# A nanobody against the helical face of a MerR regulator

The surface this nanobody covers is mostly helical, with aromatic and aliphatic side chains lying among charged ones. It belongs to a MerR family transcriptional regulator from Bacteroidota. All structures here are computed, so every effect on binding is a prediction, not a measurement.

Target sequence: MLINELSRRTGIPIATLRYYEGYGLITGRPDSSIRSNNYKHYDEETVALVEWIIEAKQAGFTLGEIKQWLNDWFNKRLSVSRKLEIVHKKIAEVDEKISQLRRLKKLLQRGIRDIENDVC

Starting nanobody: QLQLVESGGGLVQAGGSMRLSCAASGSRISGEVGWHRQAPGKQRELVAAILGGLTSYDDSVKGRFTISRDNTKNTVYLQMNSLKVEDTAVYYCARLGPFGIFVDYWGQGTQVTVSS

Numbering runs sequentially along each chain, with no antibody scheme, and mutations are always in the nanobody. Each candidate is built on and compared with the baseline, the best design so far.

## CDR2 and the target's Phe74

The first candidate is p.Leu54Phe, in the binding loop CDR2, where leucine rests against target Phe74. The mutation is expected to enhance affinity and enters the baseline. Phenylalanine keeps that contact and also reaches target Leu49 and Leu70, so it probably buries more nonpolar surface.

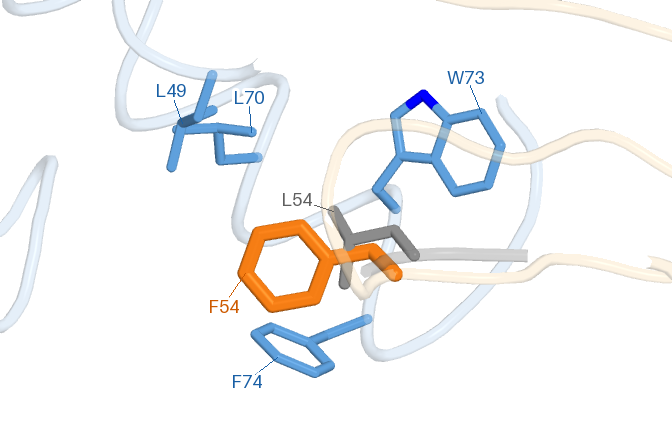
The p.Leu54Phe site, with the old side chain gray, the new one orange, and target Leu49, Leu70, Trp73 and Phe74 blue. Only one of the repeated predictions is pictured each time, with dashes for its possible hydrogen bonds; only those that persist from model to model count as bonds in the text.

## CDR3 and the neighboring loops

In p.Gly52Ala/p.Phe99Gly, the original CDR2 glycine grazes target Glu45 and Ala48, while the CDR3 phenylalanine sits among target Trp52, Phe61, Ile66 and Trp69. The pair is predicted to be harmful and is dropped. Ala52 meets target Glu45 and Leu49, but Gly99 only brushes the tryptophans. Emptying this hydrophobic pocket is the likely cost, though neither mutation is tested alone.

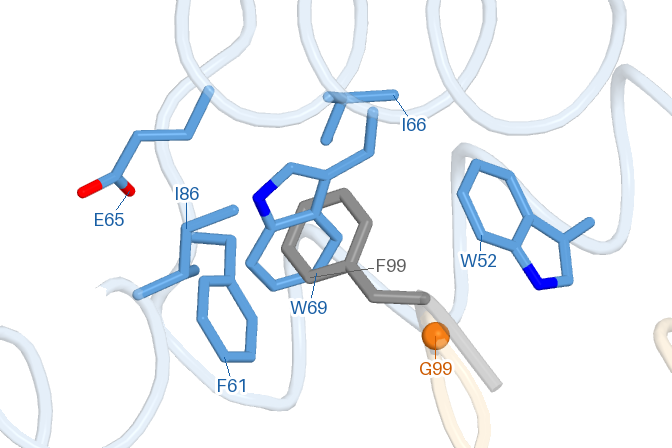
The p.Phe99Gly site with target Trp52, Phe61, Glu65, Ile66, Trp69 and Ile86.

Next door in CDR3, p.Pro98His replaces a proline lying against target Ala56. It is expected to reduce affinity, so proline stays. Histidine makes only glancing contact with target Glu55 and the nanobody shifts, suggesting that the polar ring fits poorly.

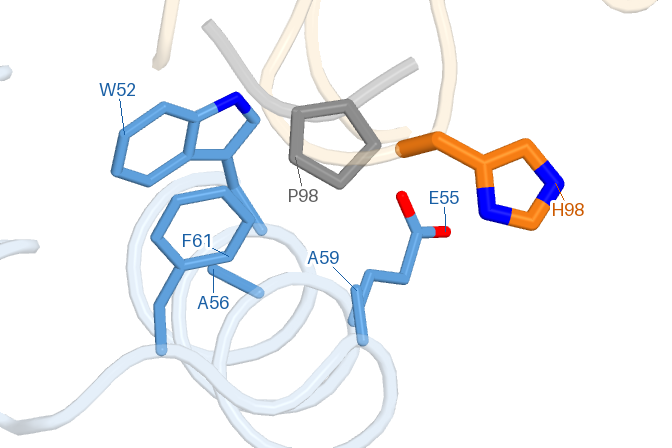
The p.Pro98His site with target Trp52, Glu55, Ala56, Ala59 and Phe61.

The candidate p.Glu32Ile/p.Phe99Met changes the pocket phenylalanine along with a CDR1 glutamate, which lies against and hydrogen-bonds to target Trp73 and forms a salt bridge with target Arg77. The combination is predicted to be helpful, and both mutations are kept. Ile32 leans on target Trp52. Met99 retains the pocket contacts, adds target Ala56 and makes a backbone hydrogen bond with target Trp69. Better hydrophobic fit at either site could account for the gain.

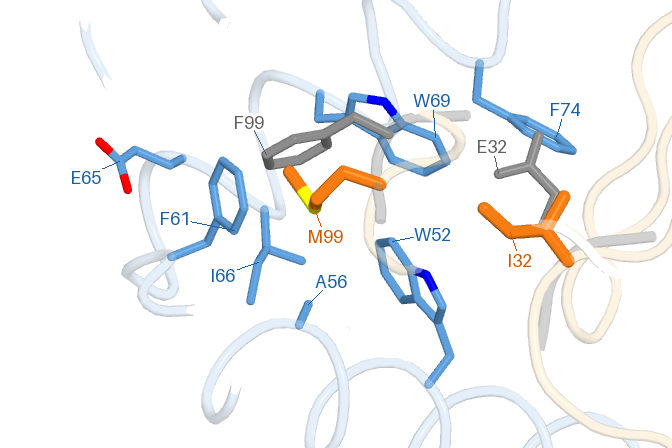
The p.Glu32Ile/p.Phe99Met sites with target Trp52, Ala56, Phe61, Glu65, Ile66, Trp69 and Phe74.

With p.Pro98Leu, the CDR3 proline, now touching target Ala59, becomes leucine. This is expected to enhance affinity and joins the baseline. Leu98 contacts target Glu55, Ala59 and Phe61 and forms a backbone hydrogen bond with that glutamate. Leucine offers longer reach and the amide hydrogen that proline lacks; given the histidine result, the amide alone seems insufficient. Elsewhere, nanobody Phe54 loses touch with target Leu49.

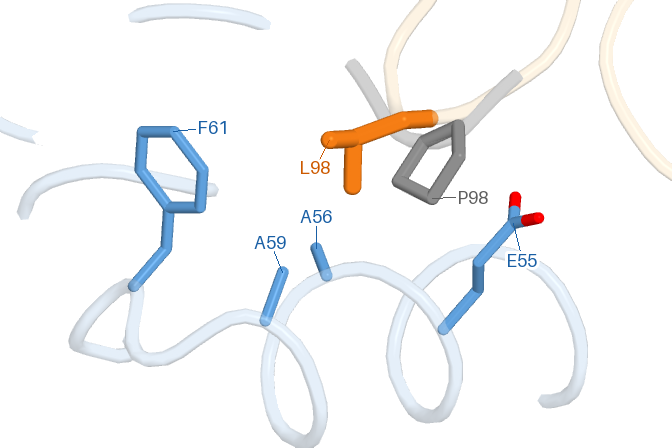
The p.Pro98Leu site with target Glu55, Ala56, Ala59 and Phe61.

## Around the target's Trp52, Trp73 and Phe74

The CDR1 isoleucine replaced in p.Ile32Arg now nestles against target Trp52, Trp73 and Phe74. The mutation is predicted to be very harmful and is discarded. Arginine gains a salt bridge with target Glu55 but keeps only Trp52 among those rings, and nearby contacts fall away. The charge pair apparently cannot repay the lost packing.

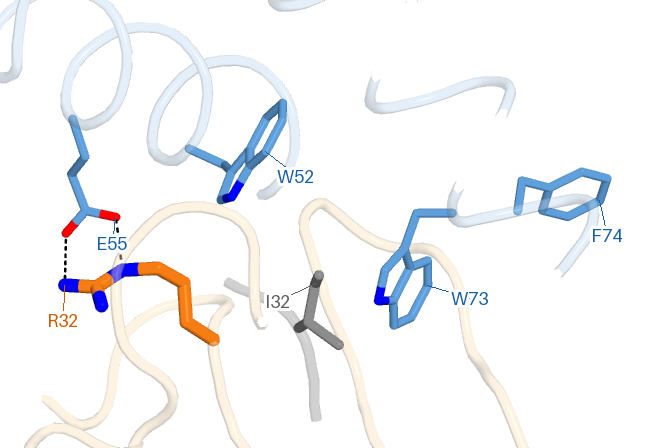
The p.Ile32Arg site with target Trp52, Glu55, Trp73 and Phe74.

In CDR2, p.Leu51Ile reshapes a side chain that touches target Leu49, Trp52 and Phe74. It is expected to reduce affinity, and leucine remains. Isoleucine keeps these partners and adds target Ala48, so the local contacts do not explain the result. Farther away, nanobody Leu98 stops packing against target Glu55.

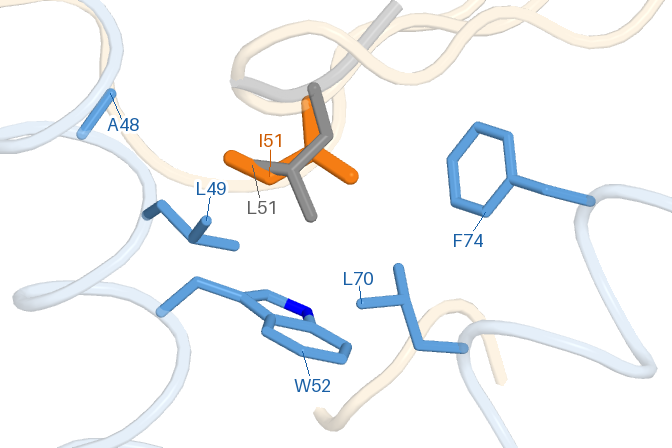
The p.Leu51Ile site with target Ala48, Leu49, Trp52, Leu70 and Phe74.

The mutation p.Ala49Val enlarges a CDR2 alanine set against target Trp73. Predicted to be harmful, it is left behind. Valine also reaches target Phe74, but nanobody Ile32, Leu46 and Leu98 lose packing against target Phe74, Trp73 and Glu55, respectively. The extra bulk may crowd the interface.

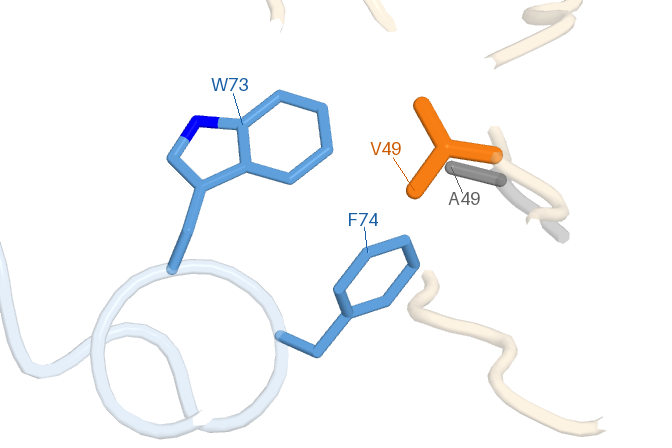
The p.Ala49Val site with target Trp73 and Phe74.

Also in CDR2, p.Leu51Asn/p.Thr55Lys replaces the leucine spanning target Leu49, Trp52 and Phe74 and a threonine that skims Phe74. Together they are expected to reduce affinity sharply, and neither is kept. Asn51 loses target Leu49, Lys55 remains peripheral, and nanobody Leu98 parts from target Glu55. A polar amide in nonpolar surroundings is the likelier culprit, although the lysine may contribute.

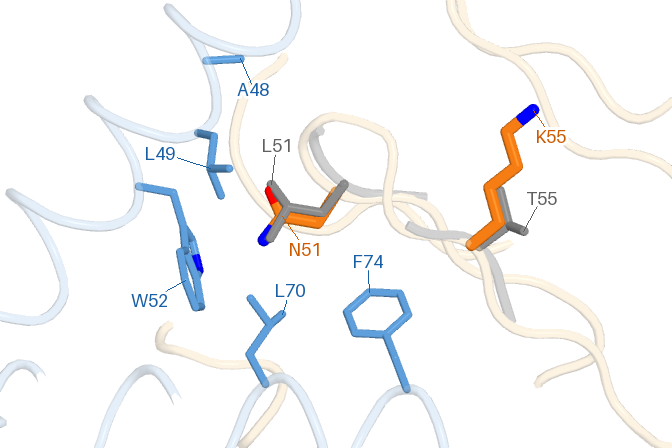
The p.Leu51Asn/p.Thr55Lys sites with target Ala48, Leu49, Trp52, Leu70 and Phe74.

## CDR3 and CDR1 along the target's Glu55 helix

The candidate p.Leu96His/p.Leu98Ile alters CDR3 leucines, the first resting on target Trp73 and the second on target Glu55, Ala59 and Phe61. It is predicted to be harmful, leaving the baseline unchanged. His96 hardly reaches the tryptophan, while Ile98 keeps only target Ala59 and loses the backbone hydrogen bond. Added polarity at one site or branching near the backbone at the other could be responsible.

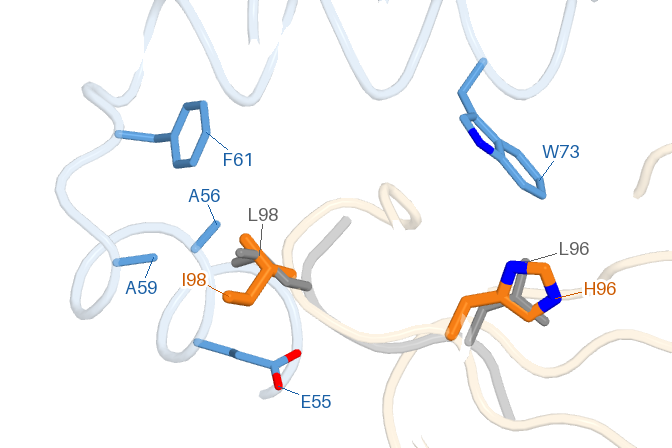
The p.Leu96His/p.Leu98Ile sites with target Glu55, Ala56, Ala59, Phe61 and Trp73.

In CDR1, p.Gly31Ile adds a side chain where glycine lightly touches target Ala48 and Trp52. This is expected to reduce affinity greatly, so glycine stays. Ile31 presses against target Glu51 and Trp52, but nanobody Ile32 loses target Phe74 and Leu98 loses its backbone hydrogen bond. The loop may need glycine's small size or flexibility.

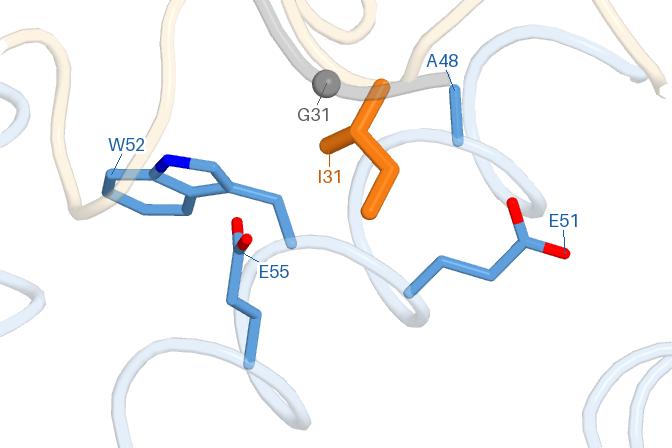
The p.Gly31Ile site with target Ala48, Glu51, Trp52 and Glu55.

## From the target's Trp73 to Lys76

The mutation p.Tyr57Phe removes the hydroxyl from a CDR2 tyrosine that has a backbone hydrogen bond with target Lys76. It is predicted to be harmless but offers no gain, and the baseline stands. The bond persists, consistent with the hydroxyl playing no part.

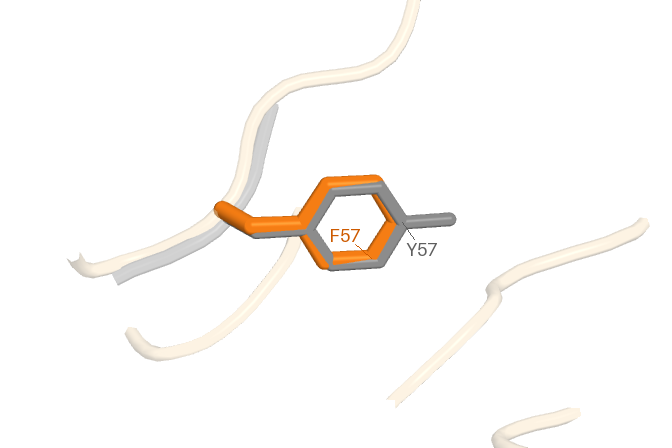
The p.Tyr57Phe site, with no target residue close enough to draw.

With p.Ile32Glu, the CDR1 isoleucine against target Trp52, Trp73 and Phe74 reverts to glutamate. The reversal is expected to reduce affinity and is not adopted. Glutamate hydrogen-bonds to both tryptophans but packs only against Trp73. The nanobody shifts, and its Arg28 loses a salt bridge with target Glu51. This isolates a benefit from Ile32 in the current baseline, probably nonpolar packing.

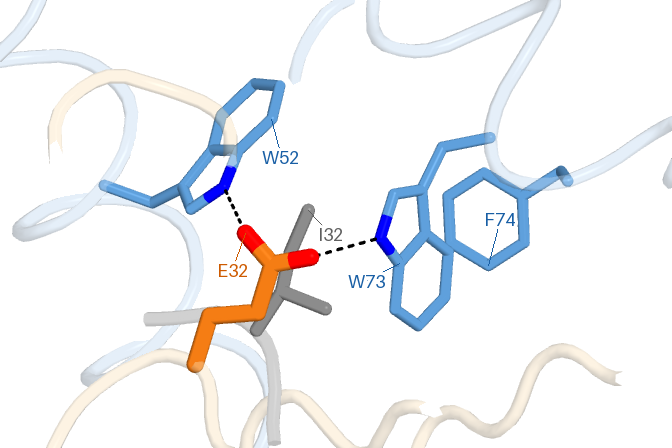
The p.Ile32Glu site with target Trp52, Trp73 and Phe74.

Back in CDR2, p.Tyr57Arg puts a charge in place of the tyrosine bonded to target Lys76. Predicted affinity is about the same, and tyrosine is retained. The backbone bond survives again, suggesting that this side chain matters little.

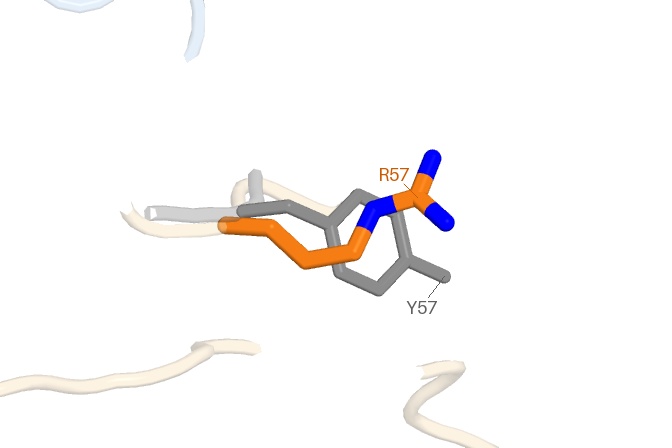
The p.Tyr57Arg site, with no target residue near enough to show.

The candidate p.Thr55Arg lengthens the CDR2 residue that skims target Phe74. It is predicted to be neutral and is not carried forward. Arginine forms a salt bridge with target Glu45, whose value may be offset by the cost of drawing both charges away from water.

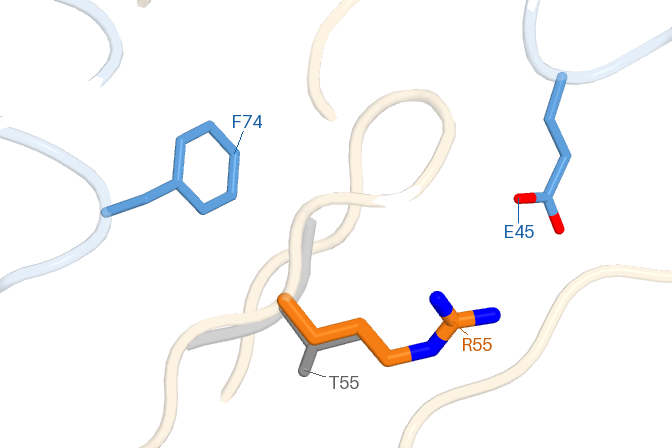
The p.Thr55Arg site with target Glu45 and Phe74.

Next, p.Phe54Leu restores the starting CDR2 residue where phenylalanine touches target Leu70 and Phe74. The swap is predicted to be harmless, though the baseline keeps phenylalanine. Leucine now reaches the same partners. The ring's earlier advantage may have faded when it lost contact with target Leu49.

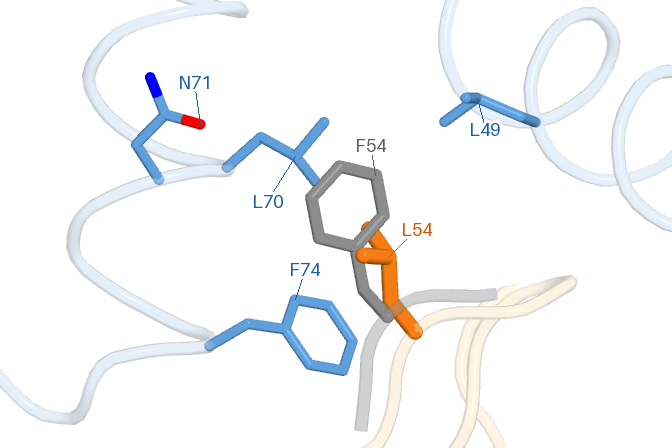
The p.Phe54Leu site with target Leu49, Leu70, Asn71 and Phe74.

## Across the three loops

In p.Ser56Leu/p.Arg95His, the original CDR2 serine touches target Phe74 and the CDR3 arginine forms a salt bridge with target Glu55. The pair is expected to leave affinity much as it is and is not kept. Leu56 spreads across target Trp73, Phe74 and Lys76, while His95 finds no lasting partner. Nanobody Asp104 also no longer sits near the like charge of target Glu55. Gains and losses may cancel.

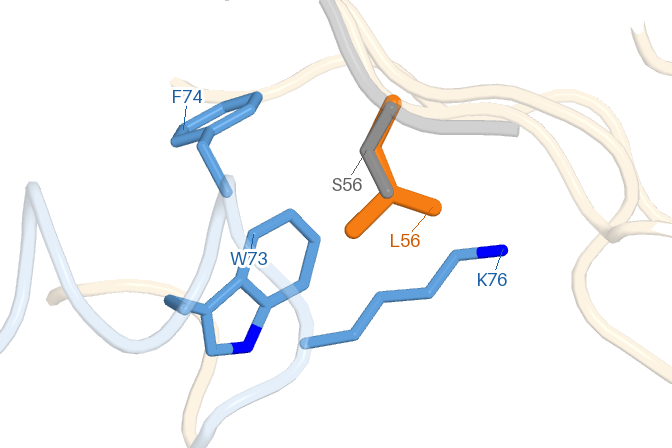
The p.Ser56Leu site with target Trp73, Phe74 and Lys76.

The CDR3 glycine replaced in p.Gly97Asn just brushes target Glu55. The mutation is predicted to be harmful and is set aside. Asparagine makes no stable contact, and neighboring Leu98 loses target Glu55 and Ala59. Glycine probably permits the backbone shape that seats that leucine.

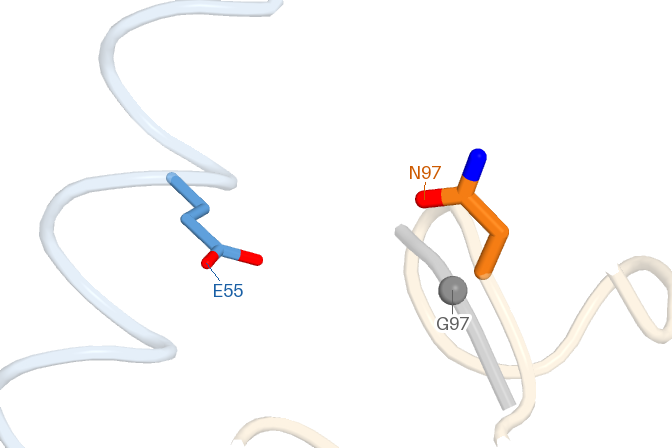
The p.Gly97Asn site with target Glu55.

The candidate p.Gly31Ile/p.Gly52Arg replaces the CDR1 glycine near target Ala48 and Trp52 and the CDR2 glycine near target Glu45 and Leu49. It is expected to reduce affinity severely and is rejected. The nanobody cannot be placed reliably, so there are no contacts to interpret. Since p.Gly31Ile alone is predicted to be very harmful, the arginine's share is unknown.

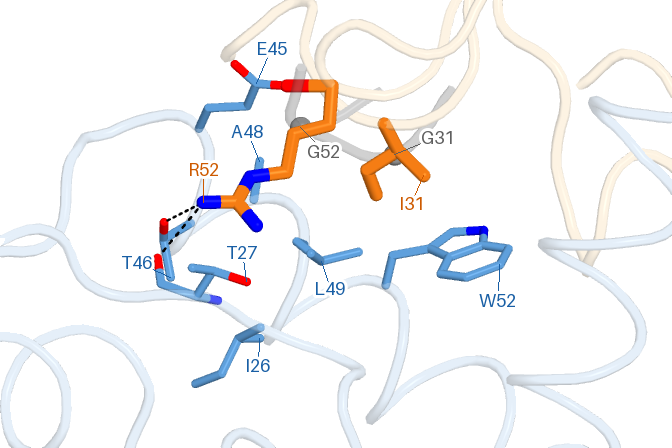
The p.Gly31Ile/p.Gly52Arg sites with target Ile26, Thr27, Glu45, Thr46, Ala48, Leu49 and Trp52.

## The whole interface

The best design carries p.Glu32Ile/p.Leu54Phe/p.Pro98Leu/p.Phe99Met. It is predicted to bind far better than the starting nanobody, with moderate confidence in the modeled interface.

Final nanobody: QLQLVESGGGLVQAGGSMRLSCAASGSRISGIVGWHRQAPGKQRELVAAILGGFTSYDDSVKGRFTISRDNTKNTVYLQMNSLKVEDTAVYYCARLGLMGIFVDYWGQGTQVTVSS

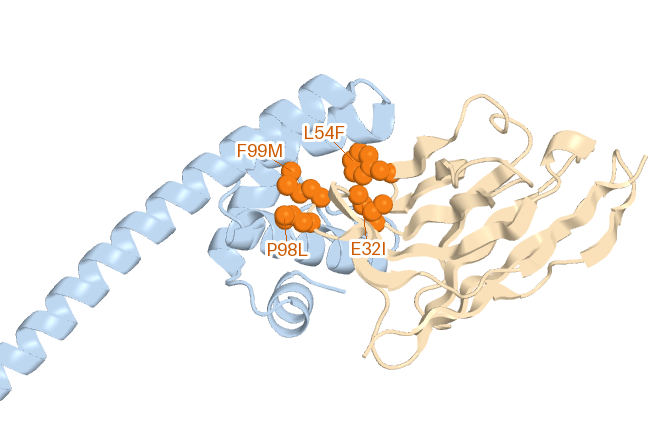
The final complex, with the target pale blue, the nanobody pale orange and the mutated side chains as orange spheres.

The predictions favor well-fitted nonpolar side chains over the target's aromatic surface. Nanobody Ile32 and Leu51 cover the area around target Trp52, Trp73 and Phe74, with phenylalanine or leucine serving alongside at position 54. In CDR3, leucine at 98 combines packing with a backbone hydrogen bond to target Glu55, and a sizable hydrophobic residue such as methionine at 99 fills the pocket lined by target Trp52, Phe61, Ile66 and Trp69.

They also favor keeping nanobody Gly31, Ala49 and Gly97 small, while positions 55 and 57 tolerate the single mutations tried. They argue against charge at 32, isoleucine at 51 and, less directly, a polar residue at 51 or glycine at 99. On this surface, a new salt bridge is predicted to be a poor trade for established hydrophobic packing.